The target is a bacterial acyl dehydratase, possibly a single domain of the full protein. Its site combines helices and loops, and the binder is a 115-residue nanobody.

Target sequence: MARPVLADLSVGAVVATGAVELDRARLVRYAGASGDFNPIHWDESFATGVGLPDVIAHGMLTMGSVVGVVADWAGDPGAVVAYQTRFTKPVPVPRDGTAVVEVSAAVGAIDADAGTVRVDLTVTHEGGKVLGRSQATVRLS

Starting nanobody: QLQLVESGGGLVQAGGSMRLSCAASRNIWEVLVGWHRQAPGKQRELVAKIFTGVIKLADSVKGRFTISRDNTKNTVYLQMNSLKVEDTAVYYCAANDFQVRKVYWGQGTQVTVSS

The predicted pose of the binder on its target:
């Protein structure tokens, strides 16, 4: 698979788009792997009782899954050398079906001396941002 | 362990405004944070709470108070406008951490509304 070439990039260009599908089984697997058994991630009655619209995805699961879109574009997960974001809205995950998190990645800055590009991600669920200031640094040289 | 420090209380004239801050010692994104108040001789009551992006205000303060959060500072704010004498109370910040099933309280800040 050909990797992107730094010299071909322009600030503002969209370089990747994708969708992350989250379902209840994935939340259960993540809870086991991470040790995060907060009931907001698996107990509907608890989640709605504290004011959430449904069980919600772990913030860290959403963050990690979204970075995968950039890693796939880079052709090498190791090329993503930094990622930062803020959590802004929960991602409700229905009992039957999936929550779809949409990702668009655009070039925010190019550092030719370092051989890196900062990719700015727009991350939405049902038209609303769920991550803010979501930025990945990718080494291409 | 989660520590909460309230600030911003004091004396204010009726009709005035005041902003309270609750600074947390760690990230509170998945922690329910609320403002409660206790007037002399009365039971402590919920004023406002925020949990992720979900907000609830007590009926007595709707339209006058707002609650917000700055995740970069781990701080929750209570903006109080159109203050009334009956808003006089000690205001407490509380954080409910469902993963460890524990509620943490600050030491409180006095709000006094004079006529």
């Amino acid at each position: 698979m050909a990797r992107p070439v730094l010299a071909d990039l322009s600030v503002g260009a969209v370089v990747a788009t994708g969708a992350v599908e989250l379902d209840r089984a994935r939340l259960v697997r993540y809870a086991g792997a991470s040790g995060d058994f907060n009931p907001i991630h698996w107990d509907e009655s608890f989640a709605t009782g504290v004011g959430l619209p449904d069980v919600i995805a772990h913030g860290m699961l959403t963050m990690g899954s979204v970075v995968g879109v950039v890693a796939d574009w880079a052709g090498d997960p190791g090329a993503v050398v930094a990622y930062q974001t803020r959590f802004t809205k929960p991602v409700p995950v229905p009992r039957d079906g999936t929550a779809v998190v949409e990702v668009s990645a655009a070039v925010g800055a190019i550092d030719a001396d370092a051989g890196t590009v900062r990719v700015d991600l727009t991350v939405t669920h049902e038209g609303g941002k769920v991550l803010g200031r979501s930025q990945a640094t990718v080494r291409l040289s | 362990q989660l520590q909460l420090v309230e600030s911003g209380g004091g004396l204010v004239q009726a009709g005035g405004s005041m902003r309270l801050s609750c600074a947390a010692s760690r990230n509170i994104w998945e922690v329910l944070v609320g403002w409660h108040r206790q007037a002399p001789g009365k039971q402590r009551e919920l004023v406002a709470k925020i949990f992720t992006g979900v907000i609830k205000l007590a009926d007595s303060v709707k339209g006058r108070f707002t609650i917000s959060r700055d995740n970069t500072k781990n701080t929750v704010y209570l903006q109080m406008n159109s203050l009334k004498v009956e808003d006089t109370a000690v205001y407490y910040c509380a954080a409910n951490d469902f993963q460890v099933r524990k509620v943490y309280w600050g030491q409180g800040t006095q709000v006094t509304v004079s006529s």

Both chains are numbered sequentially, without an antibody numbering scheme. Target Pro39, Ile40, His41, Phe46 and Val50 lie in helices, while Asn38, Leu52 and Arg86 to Pro90 lie in loops. All structures and binding changes are computed predictions, not measurements. Each step modifies the baseline, the best design so far.

## Step 1: Phe98→Leu

Binder Phe98, in CDR3, rests against target Pro39, Phe46 and Val50. If leucine is introduced, the predicted result is a large impairment, so the baseline stands. The variant cannot be placed reliably, perhaps because leucine covers too little of this hydrophobic patch.

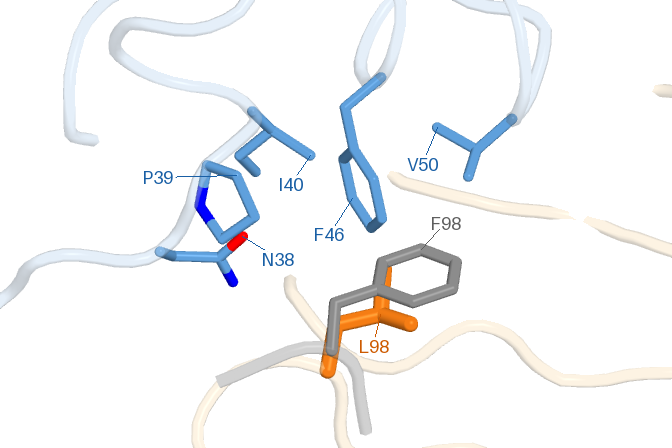
Phe98→Leu near target Pro39, Phe46 and Val50, with the old side chain gray, the new one orange and target residues blue. The close-ups each come from a single predicted structure, whose polar contacts are dashed; the text follows the consensus of the predictions, so the two can differ.

## Step 2: Gly53→Asp

Binder Gly53, in CDR2, has no consistent contact with the target. Aspartate here greatly helps predicted binding and joins the baseline. It lies against target Pro90, and may both add contact surface and restrain a loop that glycine leaves flexible.

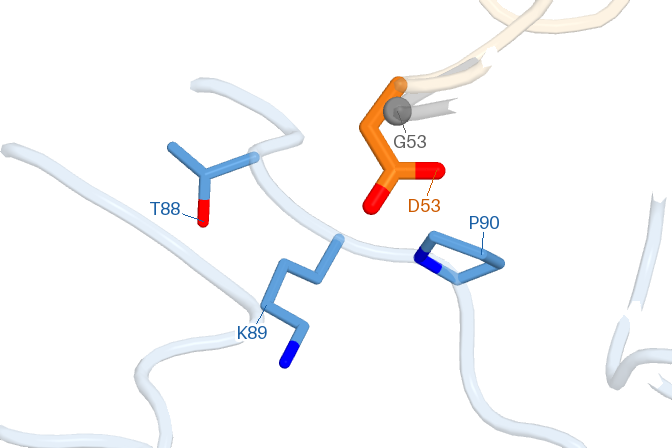
Gly53→Asp beside target Thr88, Lys89 and Pro90.

## Step 3: Phe98→Ile

Isoleucine replaces the CDR3 ring that meets target Pro39, Phe46 and Val50. Versus the baseline, the variant is predicted to be a much weaker binder and is dropped. Ile98 keeps the first two contacts but misses Val50, suggesting that the branched side chain lacks the ring's reach.

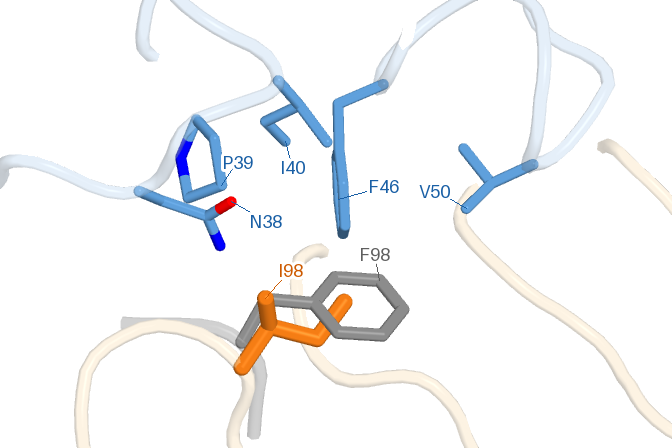
Phe98→Ile with target Pro39, Phe46 and Val50.

## Step 4: Phe98→Trp

Tryptophan replaces the same phenylalanine over target Pro39, Phe46 and Val50. Predicted binding goes up, and the substitution is kept. Trp98 holds these contacts and adds target Ile40. The broader ring probably buries more hydrophobic surface, outweighing a lost hydrogen bond from binder Gln99 to the backbone of target Gly35.

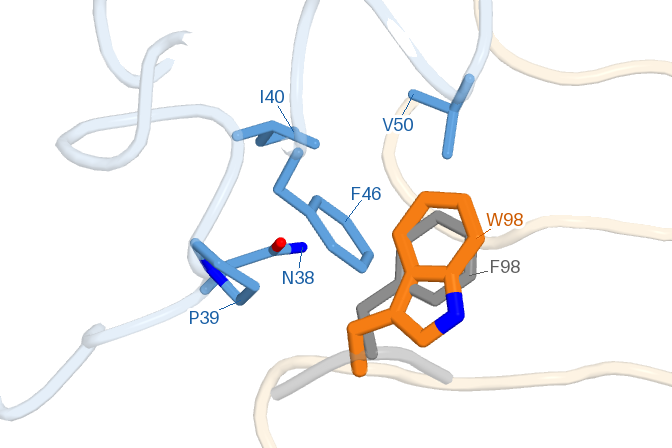
Phe98→Trp with target Pro39, Ile40, Phe46 and Val50.

## Step 5: Trp29→Phe and Val54→Gly

Binder Trp29, in CDR1, lies along target Phe87 to Pro90, and Val54, in CDR2, touches target Gly51. Modelling suggests that with both substitutions the binder loses much of its affinity, so neither is kept. No dependable binding arrangement emerges. Both remove nonpolar surface, but their effects cannot be separated.

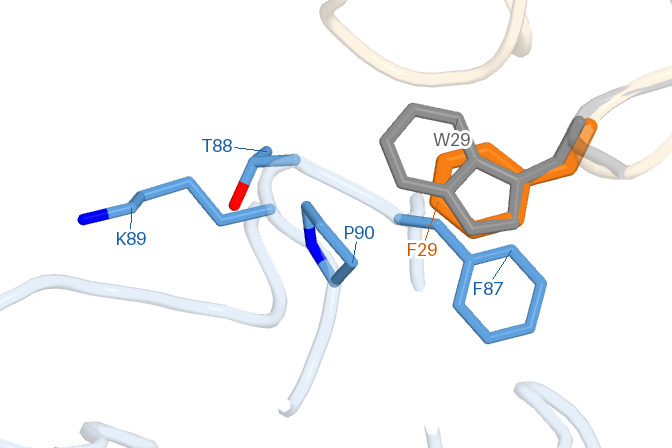
Trp29→Phe near target Phe87 to Pro90, with the variant overlaid on the baseline pose.

## Step 6: Phe51→Leu and Gln99→Ala

Binder Phe51, in CDR2, contacts target Ile40, Val50 and Leu52, while Gln99, in CDR3, contacts target Asp36 and Asn38. The double variant's predicted affinity comes out ahead, making it the baseline.

Leu51 retains target Val50 and Leu52, and Ala99 retains target Asn38. Binder Glu30, Thr52 and Thr72 gain packing against target His41, Pro90 and Arg86, respectively. Smaller side chains may let the nanobody settle closer, though neither substitution can be credited alone.

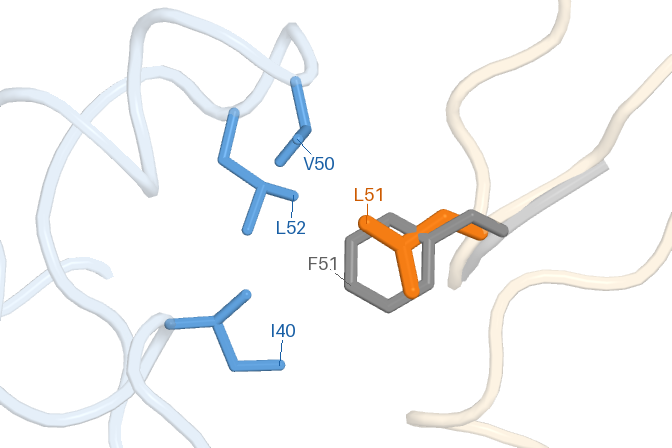
Phe51→Leu with target Ile40, Val50 and Leu52.

## Step 7: Trp29→Leu and Glu30→Leu

Binder Trp29 covers target Phe87 to Pro90. Its CDR1 neighbour Glu30 touches target Ile40 and His41, hydrogen-bonds to His41 and the Gly59 backbone, and bonds through its own backbone to Asn38. If both become leucine, the prediction is a large impairment, and the baseline stands. The variant's placement is uncertain, plausibly because it lacks the ring, the side-chain hydrogen bonds or both.

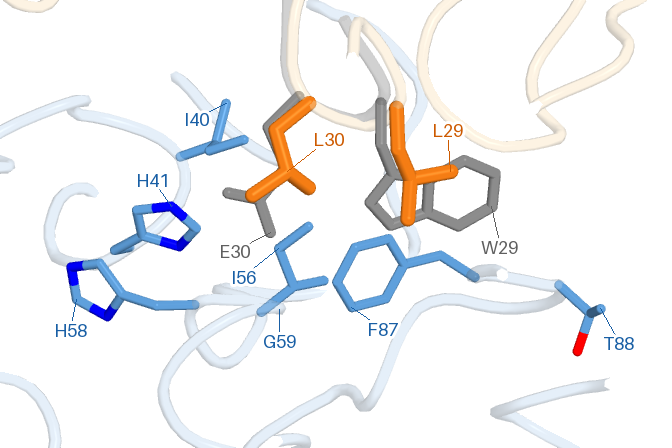
Trp29→Leu and Glu30→Leu overlaid on the baseline pose, near target Ile40, His41, Gly59 and Phe87.

## Step 8: Trp29→Asn

Asparagine replaces the binder tryptophan spanning target Phe87 to Pro90. This strongly hinders predicted binding and is not kept. Asn29 reaches only Phe87, suggesting that a small polar group cannot stand in for the broad indole ring.

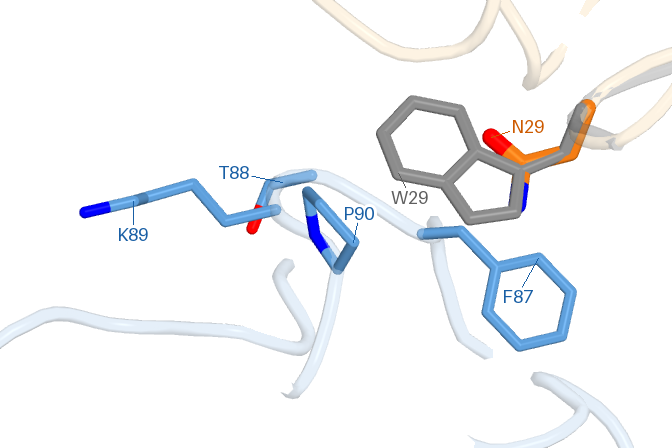
Trp29→Asn beside target Phe87 to Pro90.

## Step 9: Val54→Leu

Binder Val54 sits against target Gly51. The leucine variant is predicted to bind about as well as the baseline, which keeps valine. Leu54 additionally reaches target Leu52, while binder Trp29 loses target Pro90, so the changes may offset each other.

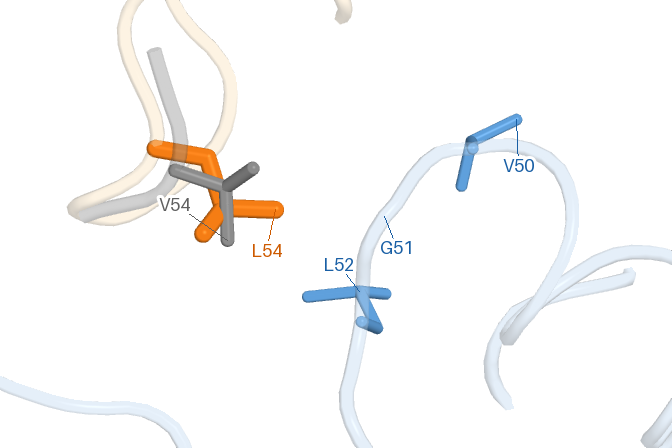
Val54→Leu with target Val50, Gly51 and Leu52.

## Step 10: Glu30→His

Binder Glu30 hydrogen-bonds to target His41 and Gly59, but also sits near the like charge of target Asp36. With histidine, predicted binding goes down sharply, so glutamate stays.

His30 touches target Ile40, His41 and His58 and keeps the backbone bond to Asn38. The bonds to His41 and Gly59 disappear, as does binder Val54's contact with target Gly51. Those bonds probably matter more than relief of the charge repulsion.

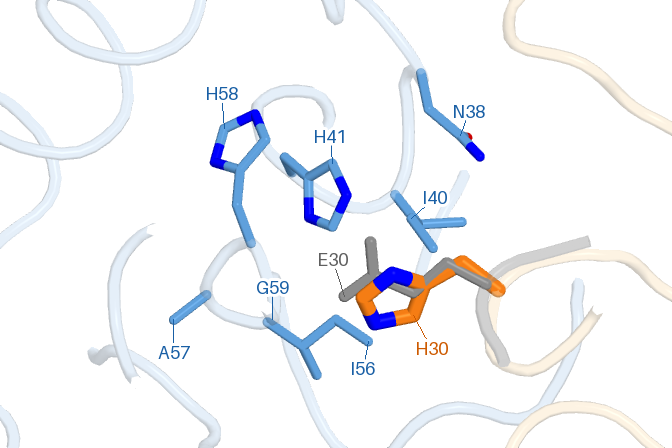
Glu30→His among target Asn38, Ile40, His41, His58 and Gly59.

## Step 11: Asn27→Thr

Binder Asn27, in CDR1, only grazes target Phe87. Modelling suggests that with threonine the binder roughly retains its affinity, and the baseline is unchanged. Thr27 makes no persistent contact, consistent with a peripheral position that has little to lose.

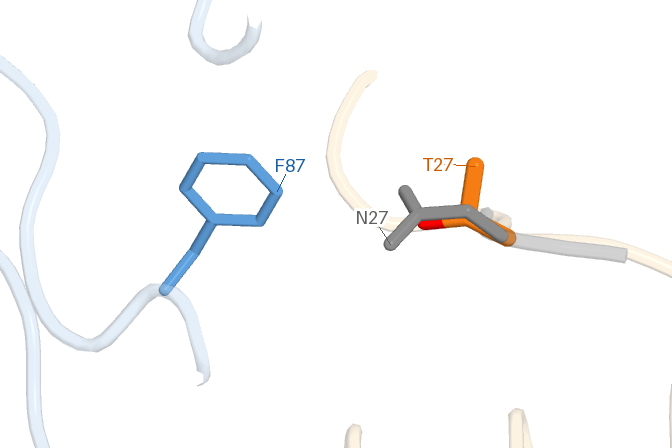
Asn27→Thr near target Phe87.

## Step 12: Asn27→Tyr and Trp98→Leu

Binder Asn27 brushes target Phe87, while Trp98 covers target Asn38, Pro39, Ile40, Phe46 and Val50. The double variant's predicted affinity comes out behind the baseline, and it is dropped. Tyr27 packs against target Met60 and Phe87, but Leu98 misses Ile40 and Val50. Reduced coverage at 98 is the likelier cause given steps 1 and 3, although this pair does not isolate it.

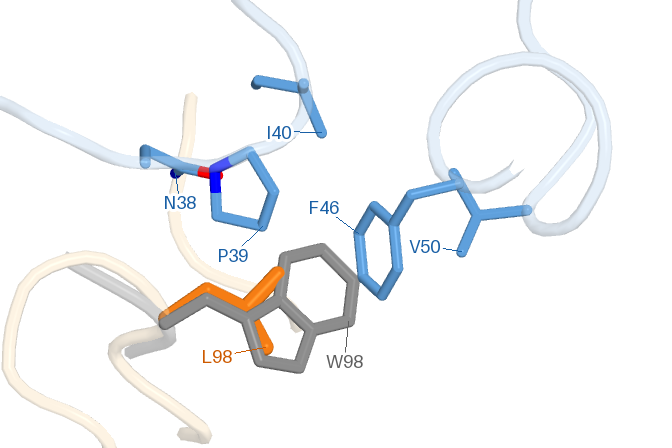
Trp98→Leu with target Asn38, Pro39, Ile40, Phe46 and Val50.

## Step 13: Thr52→Trp

Binder Thr52, in CDR2, touches target Pro90. If tryptophan is introduced, a large impairment is predicted, so threonine stays.

Trp52 reaches target Ile56, Gly59, Phe87, Lys89 and Pro90. Binder Asp53 gains a salt bridge to target Lys89, and binder Val54 meets target Leu52. However, binder Trp29 loses Lys89 and Pro90, and binder Glu30 no longer packs against target His41. The bulky ring may displace CDR1 contacts worth more than those it adds.

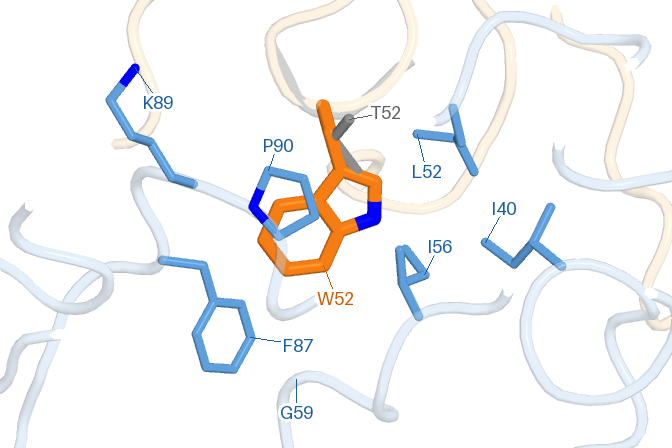
Thr52→Trp among target Ile56, Gly59, Phe87, Lys89 and Pro90.

## Step 14: Asp53→Asn

In this baseline, binder Asp53 only skims target Thr88, Lys89 and Pro90. Asparagine is about neutral for predicted binding and is not adopted. It makes the same light contacts, though binder Trp29 loses Pro90. The gain in step 2 therefore seems not to depend on negative charge.

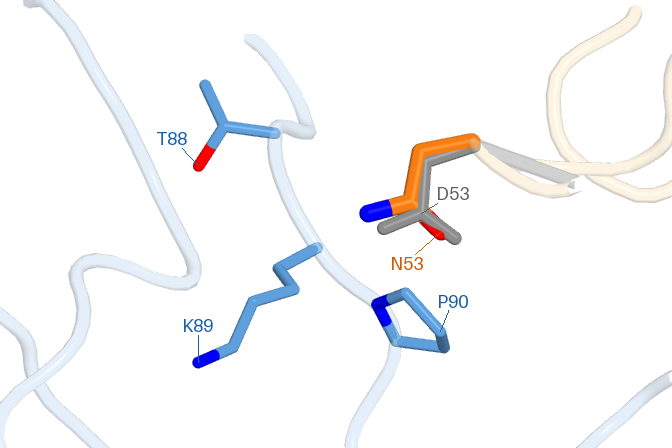
Asp53→Asn beside target Thr88, Lys89 and Pro90.

## Step 15: Trp29→Tyr and Ala99→Ser

Binder Trp29 spans target Phe87 to Pro90, and binder Ala99 touches target Asn38. Versus the baseline, the double variant is predicted to be the weaker binder and is dropped. Tyr29 packs only against Phe87, while adding a hydrogen bond to the Lys89 backbone. Ser99 keeps its contact, so lost packing at 29 is the likelier cause, though serine may contribute.

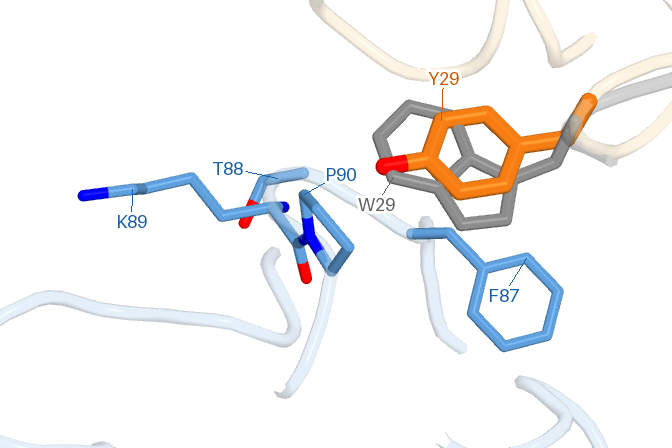
Trp29→Tyr beside target Phe87 to Pro90.

## The resulting design

The best design is the step 6 variant, carrying Phe51→Leu, Gly53→Asp, Phe98→Trp and Gln99→Ala. It is predicted to bind far better than the start, with a confidently modelled interface.

Final nanobody: QLQLVESGGGLVQAGGSMRLSCAASRNIWEVLVGWHRQAPGKQRELVAKILTDVIKLADSVKGRFTISRDNTKNTVYLQMNSLKVEDTAVYYCAANDWAVRKVYWGQGTQVTVSS

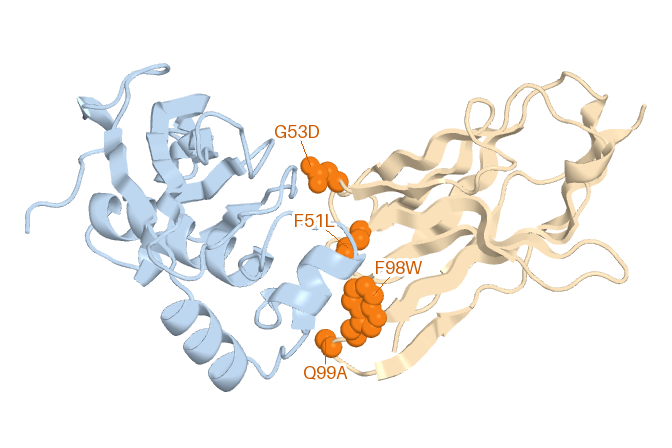
The whole final complex, with the target pale blue, the binder pale orange and side chains that differ from the start as orange spheres.

The predictions favor three anchors on the binder. Position 98 needs a broad aromatic side chain over target Pro39, Ile40, Phe46 and Val50, with tryptophan ahead of phenylalanine. Position 29 favors tryptophan along target Phe87 to Pro90, although smaller aromatics appear only in paired substitutions. Position 30 favors glutamate, which hydrogen-bonds to target His41 and Gly59 despite the nearby Asp36.

Around these anchors, modest side chains fare well on the binder: threonine at 52, aspartate or asparagine at 53, and leucine at 51 together with alanine at 99. Position 54 accepts valine or leucine, and 27 accepts asparagine or threonine. The predictions disfavor glycine at 53, leucine or isoleucine at 98, a small side chain at 29, loss of the carboxylate at 30, and bulk at 52 that adds contacts at the anchors' expense.